An antibody Fv against a Smithella S1 motif protein

A tyrosine flanked by two glycines sat in a loop of the target, an S1 motif domain-containing protein from unclassified Smithella. The site around it included further loops, short strands and helical segments bearing lysine and arginine. All structures and outcomes here came from computational prediction, with no experimental check.

Target sequence, possibly a single domain of the protein: MISFFFKIGKAFLKYSNHPITIPRVHYTRLVDQIYESTGKKTTKVRITPPNGRILNGEIYYGIAGYGPFYQIKVLGSYPSDHFGNVKIGSILQVAIKKIGDKIHVIIEEDVKLAMKIDLTSQI

Starting heavy-chain and light-chain variable domains: VH: EVQLQQSGAELVRPGASVKLSCKASGYLTPNTYFHWVKQTPVHGLEWIGAILHDGSYSVYNQKFKGKATLTADISSTTAYMELRSLTSEDSAVYFCISHDPDEGDDYWGQGTTLTVSS VL: DIVMTQSPSSLAVSAGEKVTLSCKSSQSLYESGNDINYLAWYQQKPGLSPTLLIYWGSDRNSGVPDRFTGSGSGTDFTLTITSVQAEDLAVYYCKQDAGPPTFGGGTKLEIK

The two are predicted to dock like this:
């Protein structure tokens, strides 16, 4: 299982596929333990956002100027309110795990963590 | 919003090494990179490389491999660039930049002037 | 490396005029998976660091006045400044990060 938090930025709110970049620290685990094969491919997933309405999604494999990256994306076009009352700076908690042959992405709105991060991350 | 404070100007002799610093304030996401850029009148702006803010991943412009070494200290939120075997060609203004690919913005430090002179 | 070519290299205009700056890349900057053009515009005022004006081809950074507009796609991009003001005196750079980042040579804008 991979778990991380994601701070809402401009891309997430602008694009209806709501991209969430997976932190690079998780890439080895994503490839070795979630995909269990080659990892340089876009892979279909099931996304459970905070409102509980399961969405079709993907973990998109891309290459940018500083190397390969993975992004969770909703397939189709969905309003951001599937993810709660989100705005720039809101925090989501994201978990990725394989259940059977399916990859699941579980997303929760983290109002308490968002408040704590605002206070503690200003080192 | 992130603010970056770079170390002060450096005057060094050819053949020496120098280590420049870039301290961030504000929240750094797990996806935040520090980038370094060189500016000279002759070559304009040149990207040197990037390092993830926890120091665990870096990538370099091929031109600067062997010249520059990037490190980062997560506890002090500070990125470093060491330039080795300095020549007059290394005299430049060096900028650090913080960037998260999920945000549209980037934030530039004030620049550090390096003068390599005999 | 992706080569970024800016034109003109310099120009001088009167306050209130419209300015159009060109940036061309040797390869397409459009990424279809994200529907993004990996092209940014920067303003560097004399003695200062660059500041981001436009990202992803056409998106205005926070706090950037509406008179700055980015347009174009693929290999051809334009920065338009409507009603140029004295404070717009700067060198303007484009940058791509579809591959290893590269910058254009810059366009120096002067106000008569």
């Amino acid at each position: 299982m991979i778990s991380f938090f994601f701070k809402i930025g401009k891309a997430f709110l602008k694009y209806s596929n709501h991209p969430i970049t997976i932190p690079r620290v998780h890439y080895t685990r994503l490839v070795d333990q979630i995909y269990e094969s080659t990892g340089k491919k876009t892979t279909k997933v099931r996304i459970t956002p905070p409102n509980g309405r399961i969405l079709n999604g993907e973990i998109y494999y891309g290459i940018a100027g500083y190397g390969p990256f993975y992004q969770i994306k909703v397939l189709g076009s969905y309003p951001s309110d599937h993810f709660g009352n989100v705005k720039i700076g809101s925090i989501l908690q994201v978990a990725i795990k394989k259940i059977g042959d399916k990859i699941h992405v579980i997303i929760e709105e983290d109002v308490k963590l968002a408040m704590k991060i605002d206070l503690t991350s200003q080192i | 919003e992130v603010q970056l404070q770079q170390s002060g100007a450096e005057l060094v002799r050819p053949g020496a090494s120098v280590k420049l610093s870039c301290k961030a304030s504000g929240y750094l996401t797990p996806n935040t990179y520090f980038h370094w850029v060189k500016q000279t009148p002759v070559h304009g702006l040149e990207w040197i490389g990037a390092i993830l803010h926890d120091g665990s991943y870096s990538v370099y412009n091929q031109k600067f491999k062997g010249k520059a070494t990037l490190t980062a200290d997560i506890s002090s939120t500070t990125a470093y660039m060491e330039l080795r075997s300095l020549t007059s060609e290394d005299s430049a203004v060096y900028f650090c930049i913080s960037h998260d690919p999920d945000e549209g913005d980037d934030y530039w430090g004030q620049g550090t002037t390096l003068t390599v002179s005999s | 490396d992706i080569v970024m070519t800016q034109s003109p290299s310099s120009l001088a205009v009167s306050a209130g005029e419209k300015v159009t700056l060109s940036c061309k890349s040797s390869q397409s900057l459009y990424e279809s998976g994200n529907d993004i053009n990996y092209l940014a515009w920067y303003q560097q005022k004399p003695g200062l660091s660059p500041t981001l004006l436009i990202y992803w081809g056409s998106d205005r950074n926070s706090g950037v006045p509406d008179r700055f507009t980015g347009s174009g796609s693929g290999t051809d991009f334009t920065l338009t400044i409507t009603s140029v003001q004295a404070e717009d005196l700067a060198v303007y750079y484009c940058k791509q990060d579809a591959g290893p980042p590269t910058f254009g040579g810059g366009t120096k804008l002067e106000i008569k």

Numbering ran sequentially along each chain, without an antibody scheme. At the start, heavy-chain loops surrounded that tyrosine, target Tyr66, and reached target Thr21 and Arg24. The light chain met target Lys10, Lys14, Tyr15, Tyr60 and Lys73. Each design was built on the incumbent, the best design up to that point, and compared with it.

Design 1 combined heavy-chain Leu52→Ile with light-chain Gly33→Val/Asp59→Lys and was predicted to be a far poorer binder than the incumbent. No reliable pose emerged. Light-chain Asp59 had formed a salt bridge with target Lys14, so lysine there may have turned attraction into repulsion. Light-chain Gly33 had hydrogen-bonded through its backbone to target Lys73, while heavy-chain Leu52 had only grazed target Arg24. The three effects could not be separated.

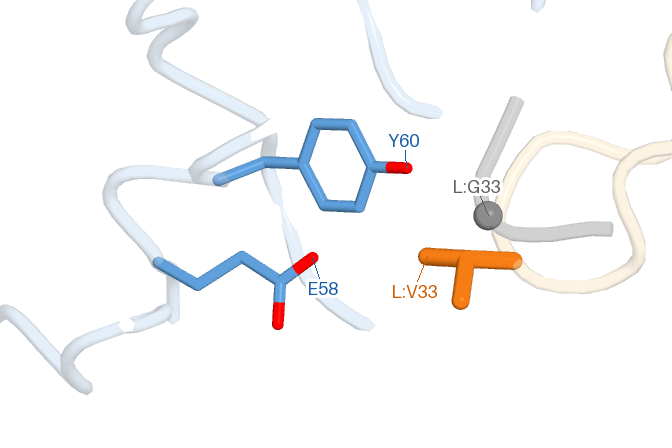
Light-chain Gly33→Val near target Glu58 and Tyr60, with the old side chain gray, the new one orange and target residues blue. Dashes in these pictures mark polar contacts in a single prediction; the text goes by what most predictions agree on, which may be fewer bonds.

Design 2, heavy-chain Tyr27→Ile/Tyr57→Lys/Asp102→Glu, was classed as strongly affinity-reducing in the prediction. Again the complex could not be placed with confidence. Heavy-chain Tyr27 had rested on target Lys7, and heavy-chain Tyr57 had lain against target Arg24 while bonding to the target's Tyr66 backbone. Heavy-chain Asp102 had touched target Phe6 and hydrogen-bonded to target Ala11 and Thr21. A positive charge beside the arginine and a longer acid in a closely fitted spot were both plausible causes.

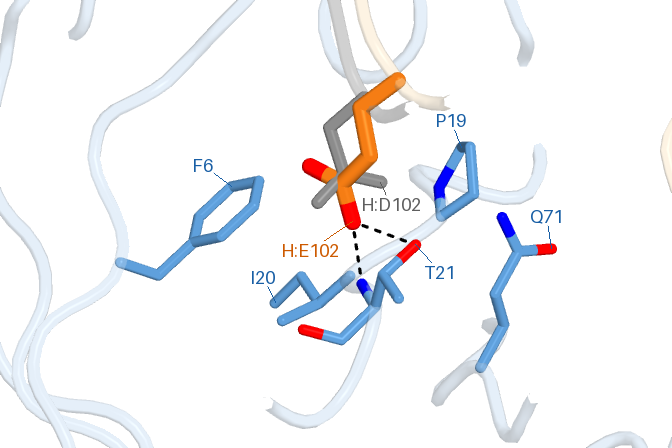
Heavy-chain Asp102→Glu among target Phe6, Pro19, Ile20, Thr21 and Gln71.

Design 3 paired heavy-chain His99→Trp with light-chain Tyr38→Asn, which would probably improve binding. The histidine had scarcely reached target Tyr66, whereas the larger tryptophan ring packed against it. Light-chain position 38 gave up a faint contact with target Phe69. Heavy-chain Pro101 gained packing on target Thr21, although heavy-chain His35 left target Tyr66, heavy-chain Glu103 lost its salt bridge to target Lys7, and light-chain Glu31 lost its bond to target Tyr60. Aromatic packing seemed the likeliest benefit, though it was not isolated. Both mutations entered the incumbent.

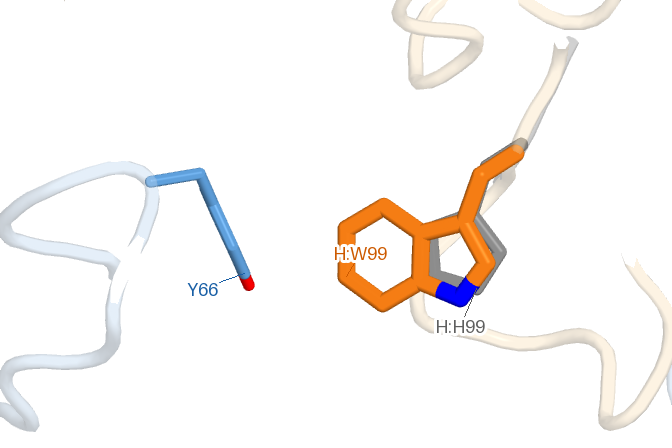
Heavy-chain His99→Trp beside target Tyr66.

In design 4, heavy-chain Glu103→Asp left predicted binding essentially unchanged. The glutamate by now only skimmed target Lys7 through Lys10, and the shorter aspartate brushed target Lys10 alone. Neighbouring heavy-chain Asp102 lost its backbone bond to target Ala11 at no evident cost. With its salt bridge already gone, the glutamate apparently had little to lose. The incumbent stood.

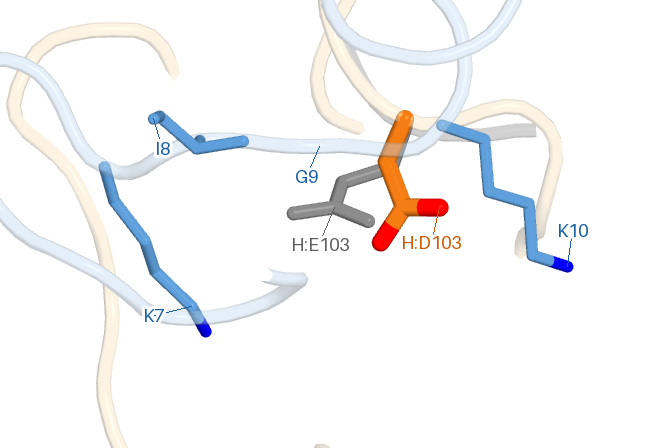
Heavy-chain Glu103→Asp alongside target Lys7, Ile8, Gly9 and Lys10.

Design 5, heavy-chain Asn31→Ser, was computed to reduce affinity. Asparagine had packed on target Thr21 and hydrogen-bonded to its backbone. Serine made only glancing contact with target Thr21, Ile22 and Pro23, presumably because its hydroxyl could not reach as far as the amide. A new bond from light-chain Asn34 to target Gln71 did not make up the difference, and the mutation was dropped.

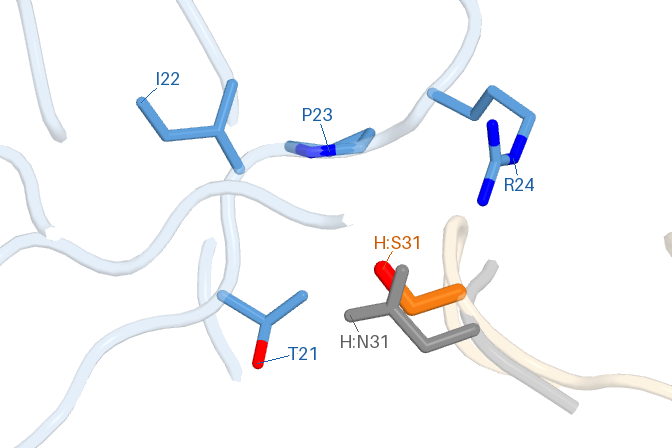
Heavy-chain Asn31→Ser next to target Thr21, Ile22, Pro23 and Arg24.

Design 6 introduced light-chain Asp59→Asn, which would probably compromise binding. Aspartate had both packed against target Lys14 and formed a salt bridge with it, while asparagine hardly touched it. Because the two side chains are nearly the same size, the result pointed to the negative charge, consistent with the lysine in design 1. Aspartate stayed.

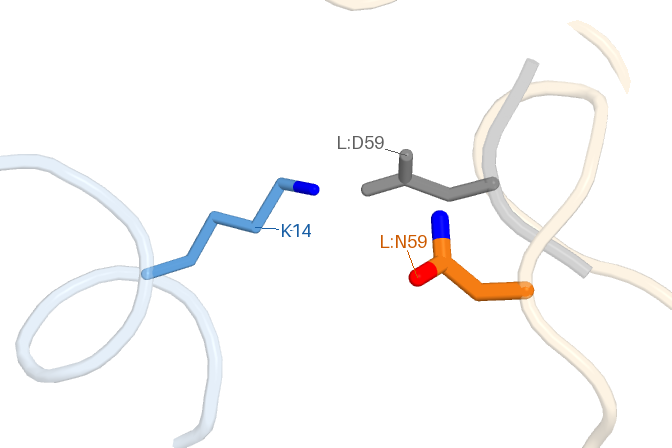
Light-chain Asp59→Asn facing target Lys14.

Against the incumbent, light-chain Ile36→Leu in design 7 was predicted to bind about equally well. Both isomers packed on target Tyr15, suggesting that this ring was indifferent to where the aliphatic side chain branched. The mutation was not carried forward.

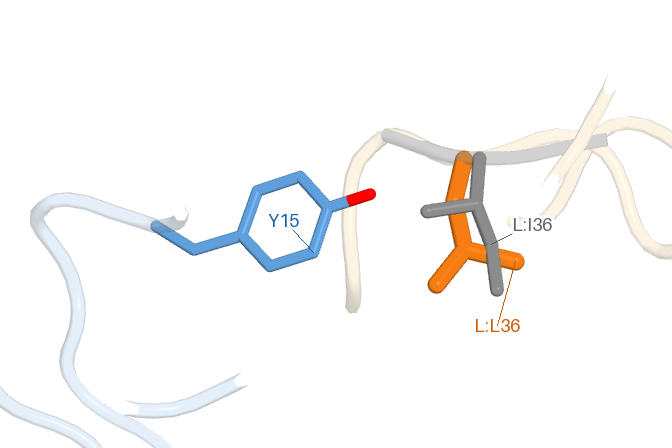
Light-chain Ile36→Leu against target Tyr15.

Design 8, heavy-chain Asp102→Ser, fell in the strongly affinity-reducing class of predictions. In the incumbent, the aspartate packed on target Phe6 and Thr21, made backbone-to-backbone bonds with target Lys10 and Ala11, and hydrogen-bonded to both the backbone and side chain of target Thr21. Serine kept only slight contact with target Ala11 and Thr21. Heavy-chain Pro101 also slipped off that threonine, while light-chain Asn34 gained a bond to target Gln71. The carboxylate thus appeared to hold this part of the third heavy-chain loop in place, and it was retained.

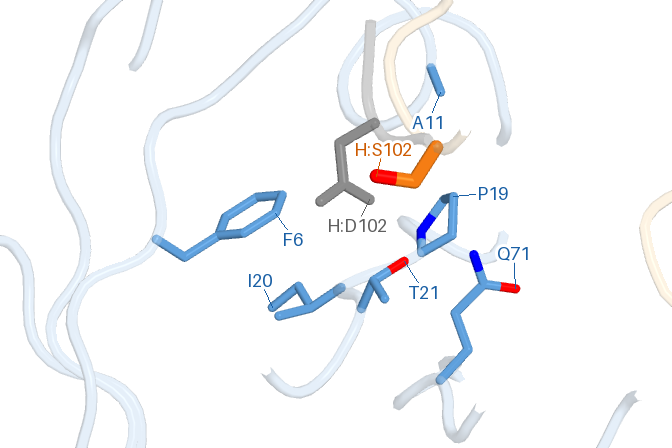
Heavy-chain Asp102→Ser amid target Phe6, Ala11, Pro19, Ile20, Thr21 and Gln71.

Design 9 carried light-chain Ile36→Lys/Asn38→Tyr/Pro101→Ile, a set expected to improve binding. Lysine packed on target Tyr15 as isoleucine had, something its long hydrocarbon stem allows. The restored tyrosine brushed target Phe69, and position 101 lost its faint contact with target Gly65. Elsewhere, light-chain Glu31 regained its bond to target Tyr60, and light-chain Asp97 formed a backbone bond with target Gly65. The benefit may have come from how the loops settled, but no single mutation could be credited. This design became the incumbent.

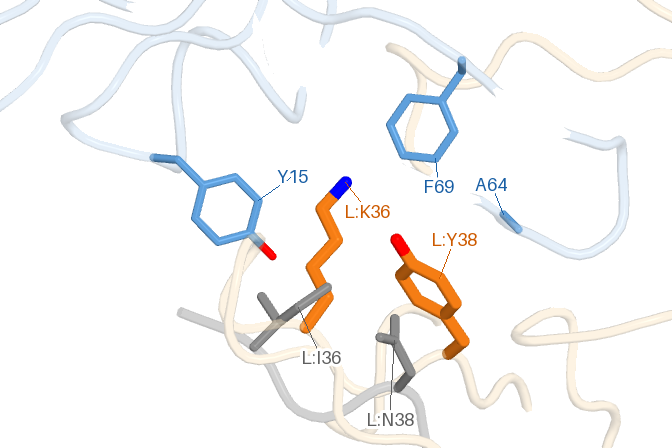
Light-chain Ile36→Lys/Asn38→Tyr with target Tyr15, Ala64 and Phe69.

Design 10 joined heavy-chain Asn31→Thr/Tyr33→Leu to light-chain Asp35→Tyr and gave a far poorer predicted binder. Threonine packed on target Thr21 and Pro23 but lacked the asparagine's bond to the target backbone. Leucine still met target Tyr66 but had no hydroxyl to bond with target Arg24. Light-chain position 35 remained marginal near target Tyr15, and light-chain Tyr55 came away from target Lys10. Packing apparently could not replace the heavy-chain hydrogen bonds, though the blame could not be apportioned. None of the mutations was kept.

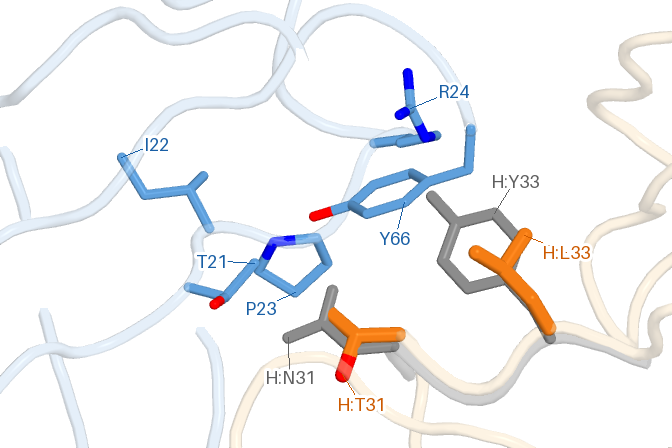
Heavy-chain Asn31→Thr/Tyr33→Leu with target Thr21, Ile22, Pro23, Arg24 and Tyr66.

Design 11, heavy-chain Tyr33→Trp with light-chain Lys36→Ile, was modelled as sharply affinity-reducing. Tryptophan packed on target Tyr66 but, like leucine, made no bond to target Arg24. Heavy-chain Tyr57 lost its bond to the target's Tyr66 backbone, and packing fell away between heavy-chain Pro101 and target Thr21 and between light-chain Tyr55 and target Lys10. Since isoleucine preserved the contact with target Tyr15, suspicion fell mainly on the heavy-chain tyrosine's replacement. The incumbent held.

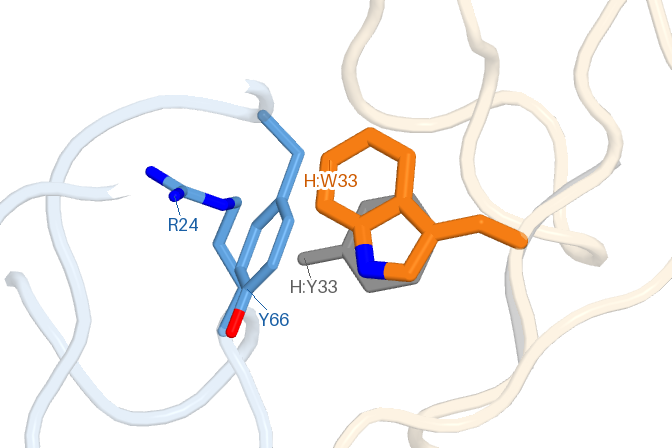
Heavy-chain Tyr33→Trp near target Arg24 and Tyr66.

In design 12, heavy-chain Trp99→Ile with light-chain Pro100→Gln would probably compromise binding severely. Isoleucine made no persistent target contact where tryptophan had packed on target Tyr66, and heavy-chain Pro101 lost target Thr21. Light-chain position 100 merely grazed target Gly65 before and after. As with the original histidine, a smaller side chain at heavy-chain position 99 seemed unable to fill the space beside the tyrosine. The pair was discarded.

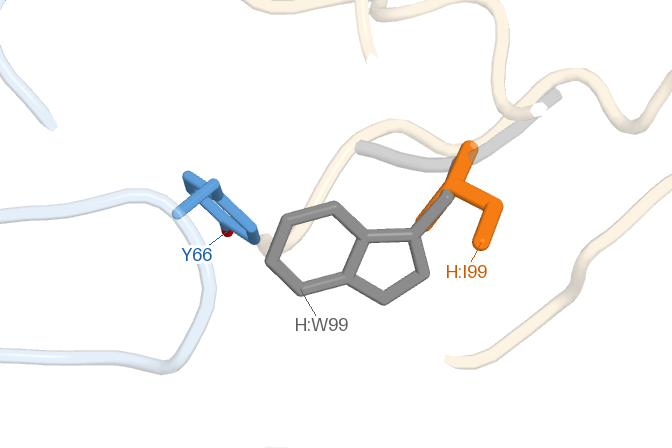
Heavy-chain Trp99→Ile beside target Tyr66.

Design 13, light-chain Glu31→Ile/Lys36→Thr, was predicted to leave the binder about as good as the incumbent. Isoleucine gave up the hydrogen bond to target Tyr60 and only brushed it, while threonine replaced packing on target Tyr15 with a hydrogen bond. Either the changes offset each other or neither mattered much. They were not adopted.

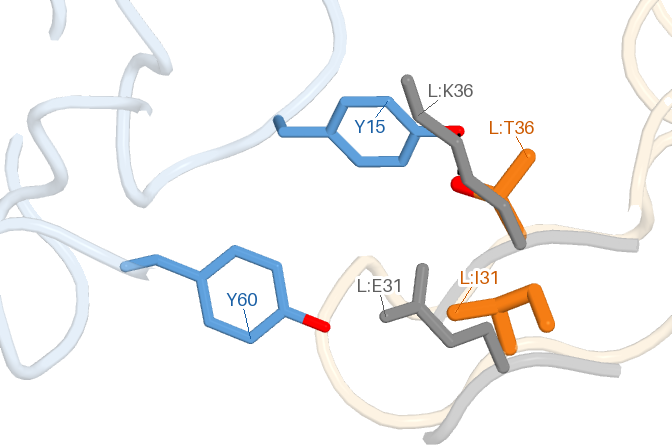
Light-chain Glu31→Ile/Lys36→Thr with target Tyr60 and Tyr15.

Design 14 combined heavy-chain Val59→Ala with light-chain Glu31→Gln/Asn34→Thr, and its computed classification was affinity-neutral. Alanine largely withdrew from target Tyr66. Glutamine kept the bond to target Tyr60, added packing on it and bonded to the target's Ile63 backbone. Threonine exchanged a bond to target Lys73 for packing on target Tyr60 and Phe69. The added light-chain contacts brought no net gain, perhaps because the loss of the valine offset them. The incumbent remained.

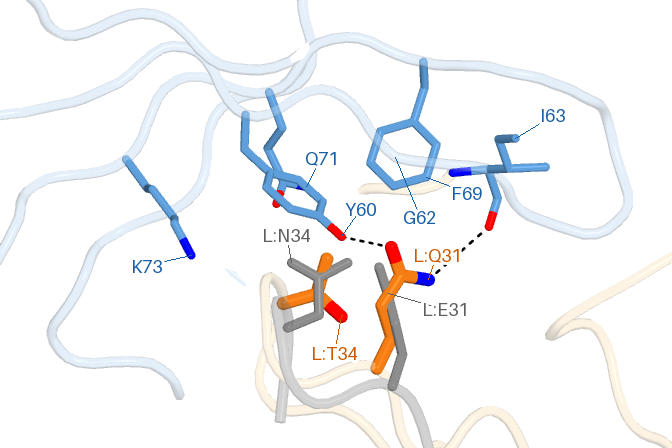
Light-chain Glu31→Gln/Asn34→Thr among target Tyr60, Gly62, Ile63, Phe69, Gln71 and Lys73.

Design 15 made the single mutation heavy-chain Tyr57→Gln, which would probably weaken binding greatly. Glutamine still lay against target Arg24 but missed the bond to the target's Tyr66 backbone, and heavy-chain Pro101 again lost target Thr21. The rigid ring seemed necessary to present a hydroxyl at the right distance while lying against the arginine, a job also beyond the lysine of design 2. Tyrosine was kept.

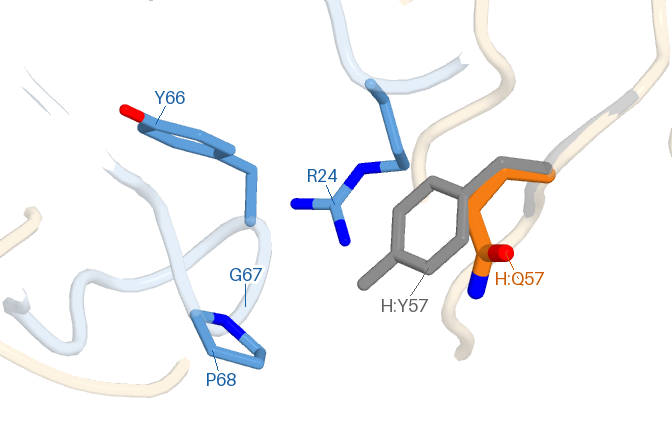
Heavy-chain Tyr57→Gln near target Arg24, Tyr66, Gly67 and Pro68.

Against the incumbent, light-chain Ala98→Ser/Pro100→Gln in design 16 left predicted binding much the same. Serine skimmed target Ile63, Ala64 and Gly65 as alanine had, and glutamine made no lasting contact. Light-chain Tyr55 and Trp56 lost packing on target Lys10 and Lys14, respectively, without an evident penalty. The pair was set aside, but tolerance of this glutamine further implicated the loss of heavy-chain Trp99 in design 12.

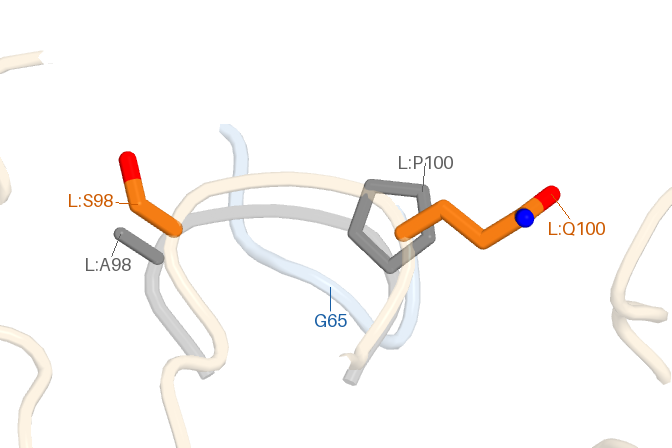
Light-chain Ala98→Ser/Pro100→Gln near target Gly65.

Design 17, light-chain Tyr30→Leu, was computed to enhance affinity. Neither side chain made steady contact with the target, so direct contacts did not explain the result. Adjacent light-chain Glu31 traded its bond to target Tyr60 for a salt bridge with target Lys73, which lost its bonds to light-chain Gly33 and Asn34. Heavy-chain Asp102 gained a backbone bond with target Lys10. An indirect rearrangement of the first light-chain loop was one possible reason. The mutation was carried forward.

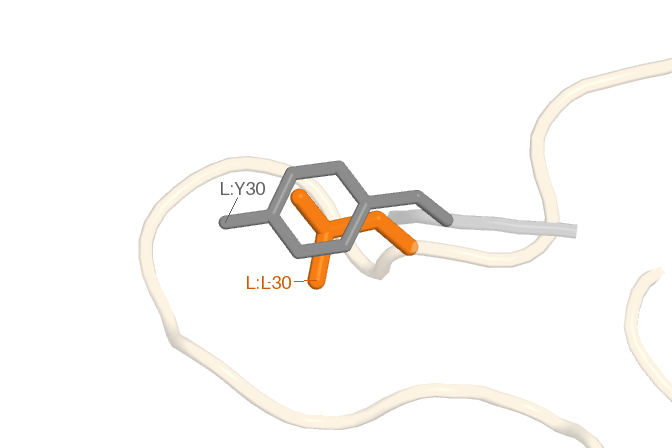
Light-chain Tyr30→Leu, with no target residue near enough to be drawn.

Design 17 was the best overall, with a confidently modelled interface and far better predicted binding than the start. It carried heavy-chain His99→Trp and light-chain Tyr30→Leu/Ile36→Lys/Pro101→Ile, light-chain position 38 having returned to tyrosine.

Final sequences: VH: EVQLQQSGAELVRPGASVKLSCKASGYLTPNTYFHWVKQTPVHGLEWIGAILHDGSYSVYNQKFKGKATLTADISSTTAYMELRSLTSEDSAVYFCISWDPDEGDDYWGQGTTLTVSS VL: DIVMTQSPSSLAVSAGEKVTLSCKSSQSLLESGNDKNYLAWYQQKPGLSPTLLIYWGSDRNSGVPDRFTGSGSGTDFTLTITSVQAEDLAVYYCKQDAGPITFGGGTKLEIK

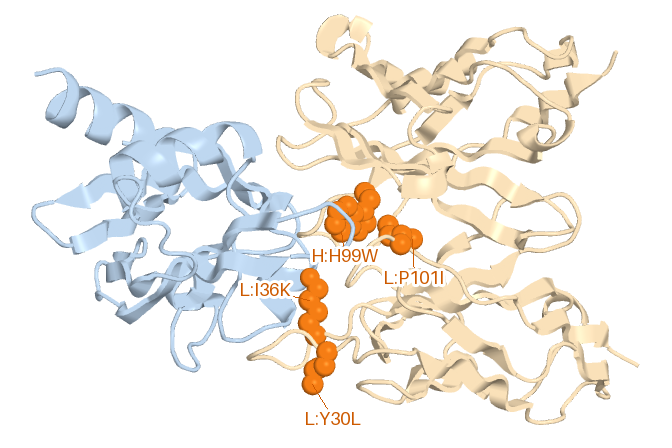
The whole final complex, with the target pale blue, the binder pale orange and side chains that differ from the start as orange spheres.

Taken together, the predictions favored an aromatic surround for target Tyr66: a large ring at heavy-chain Trp99, with heavy-chain Tyr33 bonding to target Arg24 and heavy-chain Tyr57 bonding to the target backbone. At target Thr21, they favored polar groups of the right reach, namely the carboxylate of heavy-chain Asp102 and the amide of heavy-chain Asn31. Target Lys14 called for a negative charge at light-chain position 59. Acids also met target Lys10 and Lys73 in the final model, though those salt bridges were not tested directly.

There appeared to be more freedom at heavy-chain position 103 and light-chain positions 31, 34, 36, 98 and 100, while the predicted gain at light-chain position 30 favored leucine over tyrosine away from direct contact. The predictions argued against shrinking the side chains that met target Thr21, replacing either heavy-chain tyrosine beside target Arg24, losing the tryptophan against target Tyr66, or neutralizing or reversing the charge opposite target Lys14.